Fitting a nanobody to a Staphylococcus aureus esterase/lipase

This site on the Staphylococcus aureus esterase/lipase mixes aromatic rings with acidic and basic side chains. A binder has to cover the greasy parts without stranding the charges, which give up water as the surfaces meet. Every structure and outcome here comes from a prediction model, and none was measured in a lab.

Target sequence: MAKSLSDEPVYILGSSSGSIVAMHVLKDYPEVVKKIAFHEPPINTFLPDSTYWKDKNDDIVHQILTEGLEKGMKTFGETLNIAPIDAKMMSQPADTEEGRIEQYKRTMFWSKFEIRQYTHSDITLDDFTKYSDKITLLNGTDSRGSFPQDVNFYINKETGIPIVDIPGGHLGYIQKPEGFADVLLNMWG

Starting nanobody: EVQLAESGGGLVEPGGSLRLSCAASGRTSSIGRMGWGRQAPGKQRELVATIYAGPTTDYVDSVKGRFTISRDNAKNTVYLQMNSLKPEDTAVYYCNADYYDDNNRQSESWGQGTQVTVSS

Predicted structure:
Amino acid sequence: MAKSLSDEPVYILGSSSGSIVAMHVLKDYPEVVKKIAFHEPPINTFLPDSTYWKDKNDDIVHQILTEGLEKGMKTFGETLNIAPIDAKMMSQPADTEEGRIEQYKRTMFWSKFEIRQYTHSDITLDDFTKYSDKITLLNGTDSRGSFPQDVNFYINKETGIPIVDIPGGHLGYIQKPEGFADVLLNMWG
Amino acid sequence: EVQLAESGGGLVEPGGSLRLSCAASGRTSSIGRMGWGRQAPGKQRELVATIYAGPTTDYVDSVKGRFTISRDNAKNTVYLQMNSLKPEDTAVYYCNADYYDDNNRQSESWGQGTQVTVSS
Repeated sequence: MAKSLSDEPVYILGSSSGSIVAMHVLKDYPEVVKKIAFHEPPINTFLPDSTYWKDKNDDIVHQILTEGLEKGMKTFGETLNIAPIDAKMMSQPADTEEGRIEQYKRTMFWSKFEIRQYTHSDITLDDFTKYSDKITLLNGTDSRGSFPQDVNFYINKETGIPIVDIPGGHLGYIQKPEGFADVLLNMWG
Repeated sequence: EVQLAESGGGLVEPGGSLRLSCAASGRTSSIGRMGWGRQAPGKQRELVATIYAGPTTDYVDSVKGRFTISRDNAKNTVYLQMNSLKPEDTAVYYCNADYYDDNNRQSESWGQGTQVTVSS
């Protein structure tokens, strides 16, 4: 939003790779943040074995380029233990040929540029501890055991920042929007 | 809630191996991580190995390469394989779990502990 309306700090929800953007906003502009939530962040740079995760992501990208998108995305889903509700939604083809072509192009660009953001972010746990009173971590009720949920449990273990359960899976804001919104309103109300 | 029962401790010579087991019961489907902490005499308890519900594991440096944490989801059991044991590994080992309680609040459980003694 290009409009400047207020001096007041704001509430921010980051979801998936958007959580990584939200983490950078908190790091660089903490004064604009009143409260912030990280919903199932797939960041791995501060996790144990970050080299392993970098190598796995590079292998997935290589497989997409050499063996095709479908096979690489299957490996992606298995490697990150993506919940079935999320995997089905992520793999749903567009209804038209034109839509399927656009979906393919977007997914190829995502694989080339966004997967590697998980392995190349410069965010550290120390960036969170200064502002832990502003942060809530969100994990979906329907995506238990997925890699992004491991990330939030790791952050909690290392920092004490609380995790709150929220309806749906990794795409819970689409899958169960009313319940998802109710949790946000209750925790920030 | 989640209850934890450890087993497998004992006396072993330096260089030997032990395998600890931790059976979880109760709200096991809500467990996000399990792990092993240890407390040596006169020391504070430290987590040494953690396994998450997904694909992630974590170890402190002093046990990397010697200890391996694993799980059997069918039995709701977590294992700690301890190889190349040293006298410094002597401690009471406690199983730990972090989970969501009946109010969807994060909660933590610890087991009763099992003694590991590494001595000639």

Numbering runs sequentially along each chain, with no antibody scheme. Edits are always in the nanobody, and each variant is built on and compared with the baseline, the best design so far.

1. Problem: Arg33 in CDR1 lies against target Lys157, and in CDR2 Tyr52 covers target Asp150, Phe153 and Tyr154 while Thr57 grazes target Pro48 and Asp49. What does R33Y+Y52F+T57K do? Solution: Computed binding goes up, making this the baseline. Tyr33 touches both Lys157 and Phe153, Phe52 keeps the old ring's partners, and Lys57 only brushes Pro48. Replacing a positive charge beside a lysine with a ring plausibly helps, though no edit is isolated.

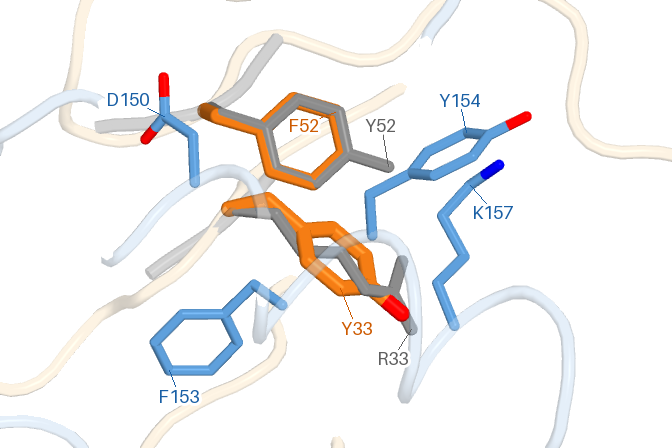
Y52F and R33Y beside target Asp150, Phe153, Tyr154 and Lys157, with old side chains gray, new ones orange and target residues blue. In every panel, a dashed line is a polar contact in that particular model; the description keeps to bonds found in a majority of the models.

2. Problem: Gly54 in CDR2 hydrogen-bonds through its backbone to target Asp150, and Tyr100 in CDR3 rests on target Phe153, Ile163 and Asp165. How does G54R+Y100W fare? Solution: Predicted affinity is far lower, and the model cannot place the nanobody reliably. Either larger side chain might crowd the interface.

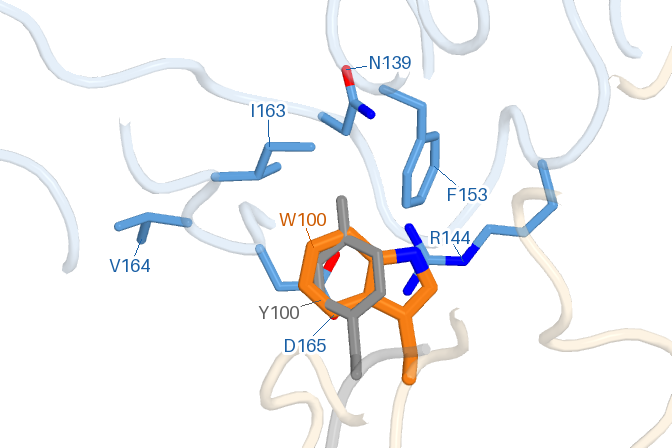
Y100W near target Arg144, Phe153, Ile163 and Asp165.

3. Problem: Tyr33 spans target Phe153 and Lys157, Gly54 bonds to target Asp150, and CDR3's Asp98 skims target Phe153 and Asn156. What follows from Y33D+G54Y+D98S? Solution: The variant is predicted to bind much worse, with no trustworthy structure. Losing the ring at 33 or adding bulk at 54 could be responsible.

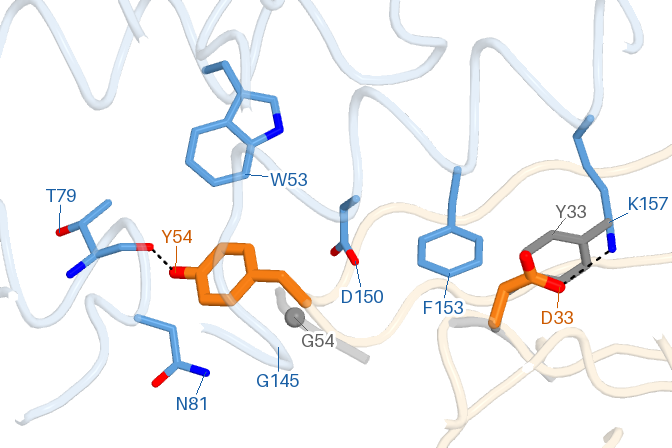
G54Y and Y33D with target Trp53, Asp150, Phe153 and Lys157.

4. Problem: Next to Gly54 and its bond to target Asp150, Pro55 leans on target Trp53 and Phe147. What about G54T+P55G? Solution: Predicted affinity is higher, and both edits join the baseline. Thr54 takes over the proline's aromatic partners, keeps the backbone bond and adds a side-chain hydrogen bond to Asp150, while the binder's Thr56 lets go of that aspartate. Threonine's methyl and hydroxyl seem suited to rings beside a carboxylate, and Gly55 may let the loop adjust.

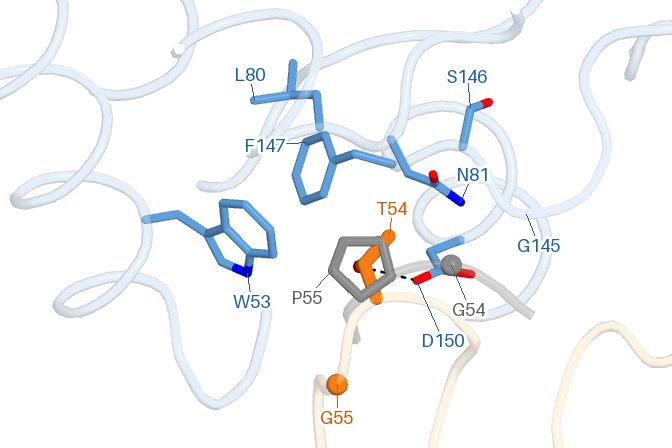
G54T and P55G beside target Trp53, Phe147 and Asp150.

5. Problem: Thr54 engages target Trp53, Phe147 and Asp150. In CDR3, Gln106 hydrogen-bonds to target Asn156 and Glu108 has no steady partner. Where does T54A+Q106L+E108N lead? Solution: Computed binding goes down. Ala54 keeps Phe147 and the backbone bond but loses Trp53 and the side-chain bond. Leu106 trades its hydrogen bond for contact with target Phe153 and Ile163, and Asn108 remains unengaged. The new greasy contact apparently fails to repay the losses.

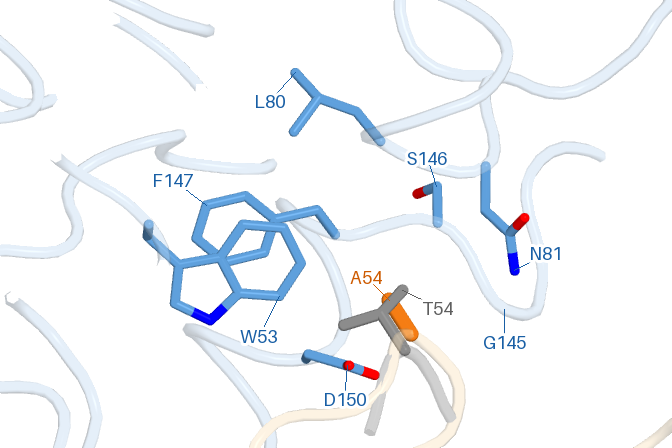
T54A with target Trp53, Phe147 and Asp150.

6. Problem: Thr54 bonds to target Asp150, while CDR2's Asp58 touches target Pro48 and Tyr154 and forms a salt bridge with target Lys157, close to target Glu158. How does T54Y+D58K compare? Solution: It is computed to be highly unfavorable, and the binding geometry is uncertain. Lys58 could suit Glu158 but would face Lys157 with a like charge, and Tyr54 may be too large.

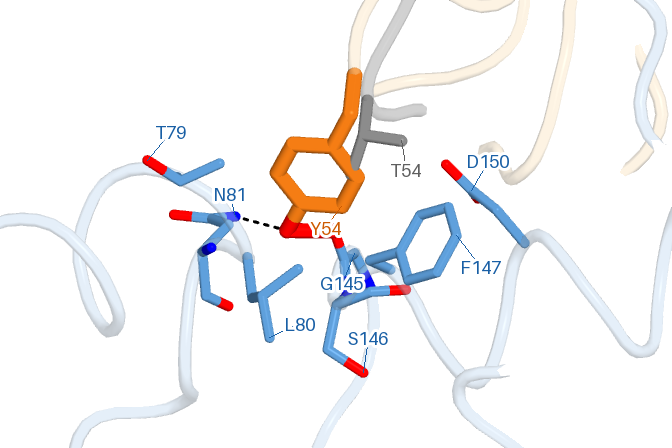
T54Y near target Leu80, Phe147 and Asp150.

7. Problem: Ser29 in CDR1 grazes target Arg144. Ala53 in CDR2 touches target Gly145 and bonds by its backbone to target Asp150, and Asn104 in CDR3 hydrogen-bonds to Arg144 and contacts target Asp165. What does S29Y+A53E+N104Q bring? Solution: Predicted affinity is lower. Tyr29 finds no steady partner, Glu53 repeats alanine's contacts, and Gln104 keeps Arg144 but loses Asp165. That loss, or an added acid near Asp150, may be the cost.

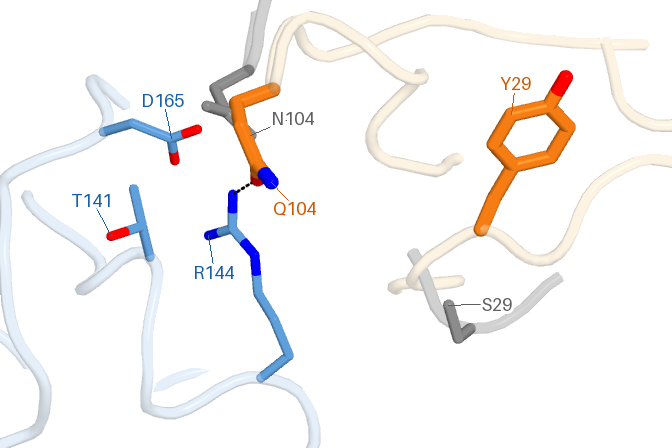
N104Q and S29Y with target Thr141, Arg144 and Asp165.

8. Problem: Ala53 sits on target Gly145, Thr54 on target Trp53, Phe147 and Asp150, and Gln106 bonds to target Asn156. What happens with A53N+T54A+Q106L? Solution: This variant is predicted to bind worse. Asn53 gains no partners, and Ala54 and Leu106 again forfeit side-chain hydrogen bonds. The resemblance to variant 5 implicates the shared pair without separating them.

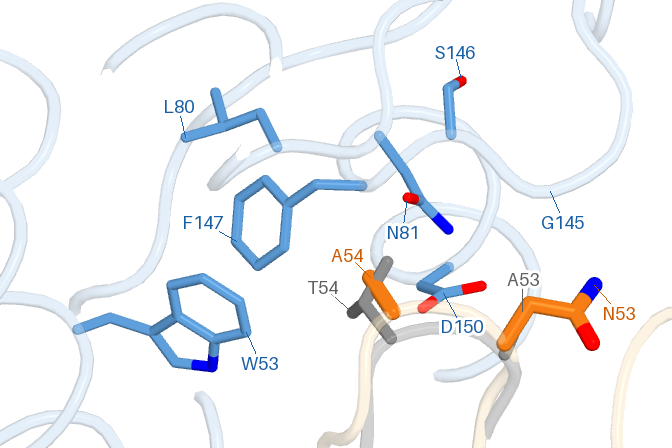
T54A and A53N beside target Trp53, Gly145, Phe147 and Asp150.

9. Problem: Gly32 in CDR1 brushes target Asp150 and Phe153, and Asp58 pairs with target Lys157. Tyr100 now bonds to target Asn139 and lies on target Arg144, Phe153 and Asp165. How does G32M+D58L+Y100E do? Solution: Computed binding falls sharply, leaving no dependable model of the complex. Leucine cannot form the salt bridge, and Glu100 would bring an acid near Asp165, so both are suspects.

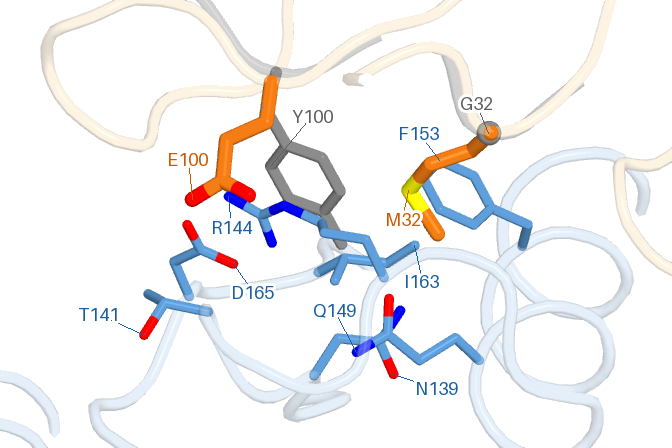
Y100E and G32M, laid onto the earlier design's pose, with target Arg144, Phe153 and Asp165.

10. Problem: Thr54 bonds to target Asp150, Asp58 to target Lys157, and Asn104 to target Arg144. What is the effect of T54S+D58V+N104Q? Solution: Predicted affinity is much lower, and the placement is unreliable. Serine and glutamine retain their predecessors' polar groups, so the lost charge at 58 is a likely cause, although threonine's methyl may also matter.

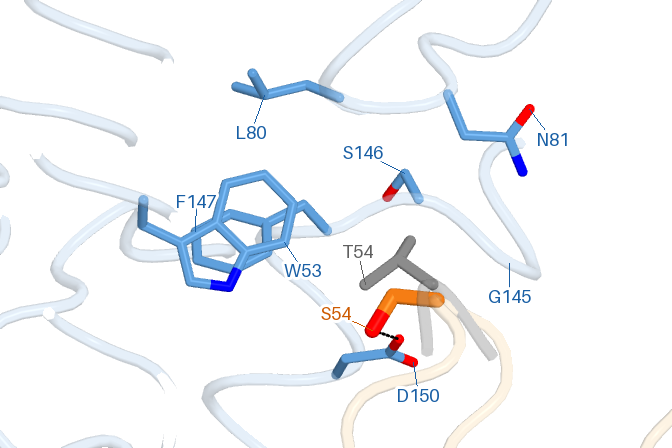
T54S near target Trp53, Phe147 and Asp150.

11. Problem: Gly32 lightly touches target Asp150 and Phe153, and Ala53 meets target Gly145 and Asp150. What does G32A+A53Y change? Solution: The pair is computed to be unfavorable. Ala32 settles against Phe153 and Tyr53 keeps alanine's contacts, but the binder's Leu47 and Phe52 lose target Lys157, and Tyr100 loses its bond to target Asn139. The added bulk may shift the nanobody.

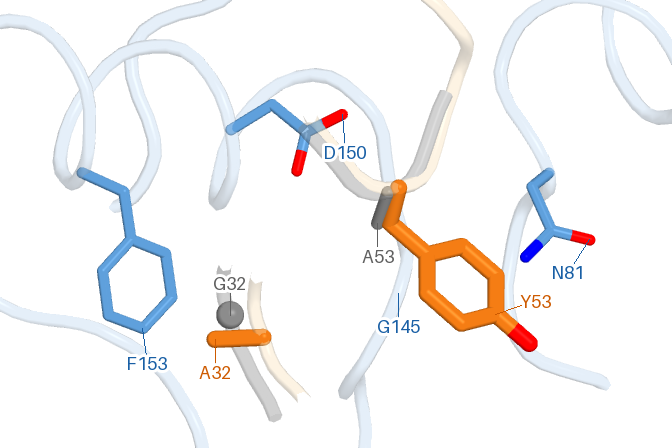
A53Y and G32A with target Gly145, Asp150 and Phe153.

12. Problem: Tyr33 and Phe52 share target Phe153 and Lys157, with Phe52 also covering target Asp150 and Tyr154. What comes of Y33D+F52M? Solution: Computed binding drops steeply, and no convincing complex emerges. Aspartate might pair with Lys157, but removing both rings probably leaves the aromatic patch poorly covered.

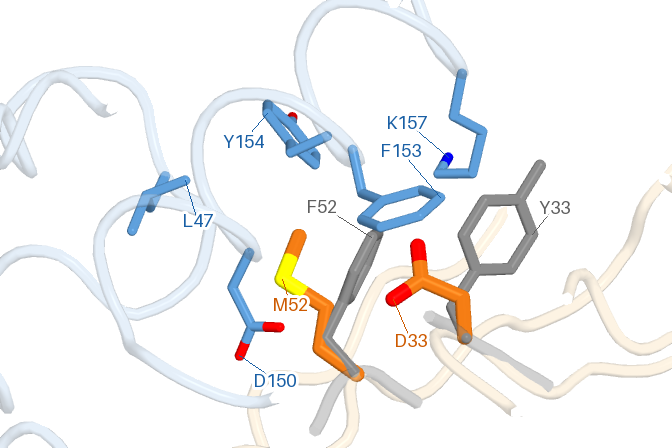
F52M and Y33D, laid onto the earlier design's pose, with target Phe153, Tyr154 and Lys157.

13. Problem: Ala53 and Thr54 both bond to target Asp150, and Gln106 to target Asn156. How does A53K+T54W+Q106S turn out? Solution: It is predicted to bind far worse, with its orientation in doubt. Every variant with a large residue at 54 has fared similarly, suggesting limited room, though each carries other edits.

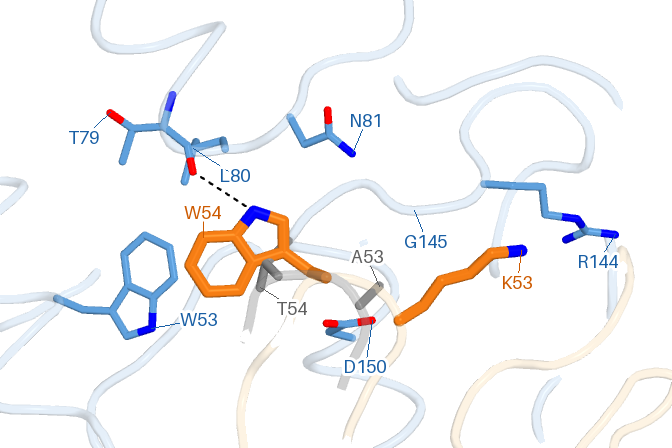
T54W and A53K near target Trp53, Gly145 and Asp150.

14. Problem: Tyr33 and CDR2's Thr50 both touch target Lys157, and Tyr100 contacts target Asn139, Arg144, Phe153 and Asp165. What about Y33F+T50F+Y100I? Solution: Predicted affinity is far lower, and the model settles on no reliable arrangement. Phe50 might crowd Lys157, or branched Ile100 might fit poorly, but there are no contacts to check.

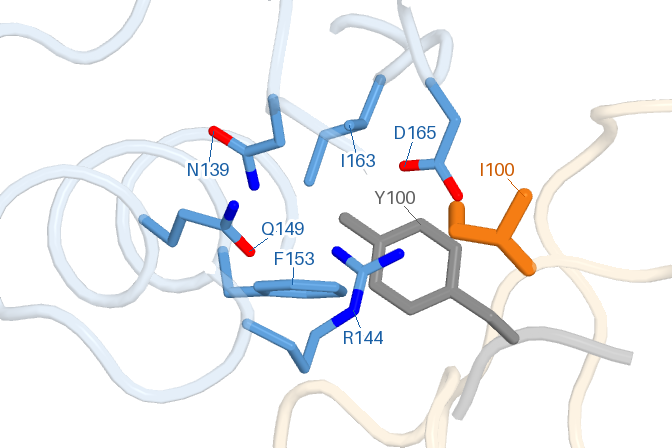
Y100I with target Asn139, Arg144, Phe153 and Asp165.

15. Problem: Ala53 touches target Gly145, Tyr100 bonds to target Asn139 beside Phe153, and Asn104 bonds to target Arg144 beside Asp165. What does A53I+Y100M+N104T do? Solution: Computed binding goes up, and all three edits are kept. Met100 gives up Asn139 but lies across target Arg144, Phe153, Ile163, Val164 and Asp165. Thr104 retains only Asp165, and Ile53 keeps alanine's contacts. A flexible, nonpolar chain may follow the target's strand better than a ring, though the credit cannot be divided.

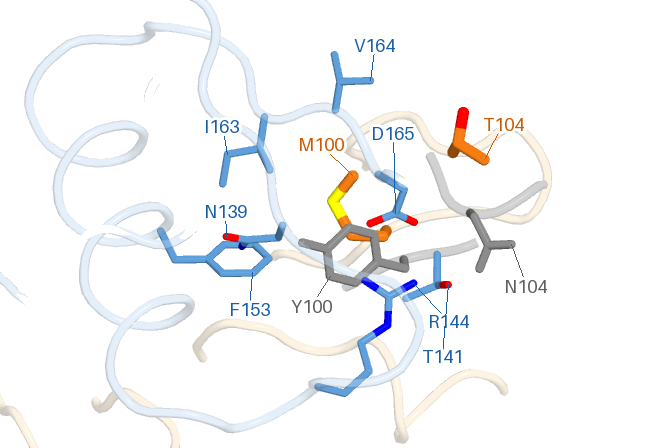
Y100M and N104T beside target Arg144, Phe153, Ile163, Val164 and Asp165.

Variant 15 is the best overall. It combines the edits of variants 1, 4 and 15, has a confidently modelled interface, and is predicted to bind far better than the start.

Final nanobody: EVQLAESGGGLVEPGGSLRLSCAASGRTSSIGYMGWGRQAPGKQRELVATIFITGTKDYVDSVKGRFTISRDNAKNTVYLQMNSLKPEDTAVYYCNADYMDDNTRQSESWGQGTQVTVSS

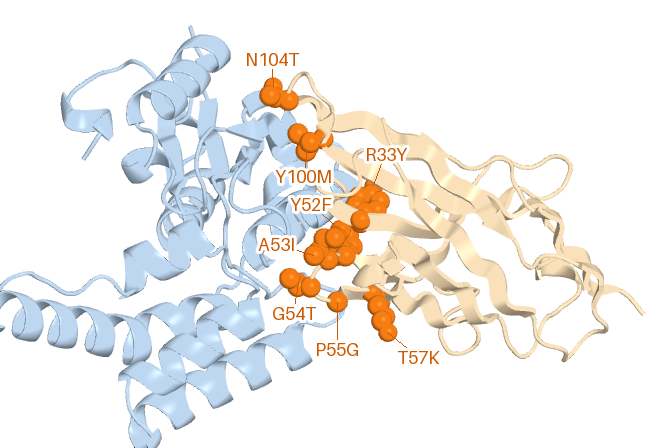
The final complex, with the target pale blue, the binder pale orange and side chains that differ from the start as orange spheres.

So what does this target want? The predictions favor rings at binder positions 33 and 52, over target Phe153 and Lys157, and a flexible nonpolar chain at 100, reaching target Ile163 and Val164. Around them, they favor threonine at 54 for target Trp53, Phe147 and Asp150, an acid at 58 for Lys157, and glutamine at 106 for target Asn156. The backbones of 53 and 54 should stay bonded to Asp150.

Although edits always came in groups, the predictions argue against bulk at 54 or trimming it to alanine, aspartate at 33, losing the acid at 58, and tryptophan, glutamate or isoleucine at 100.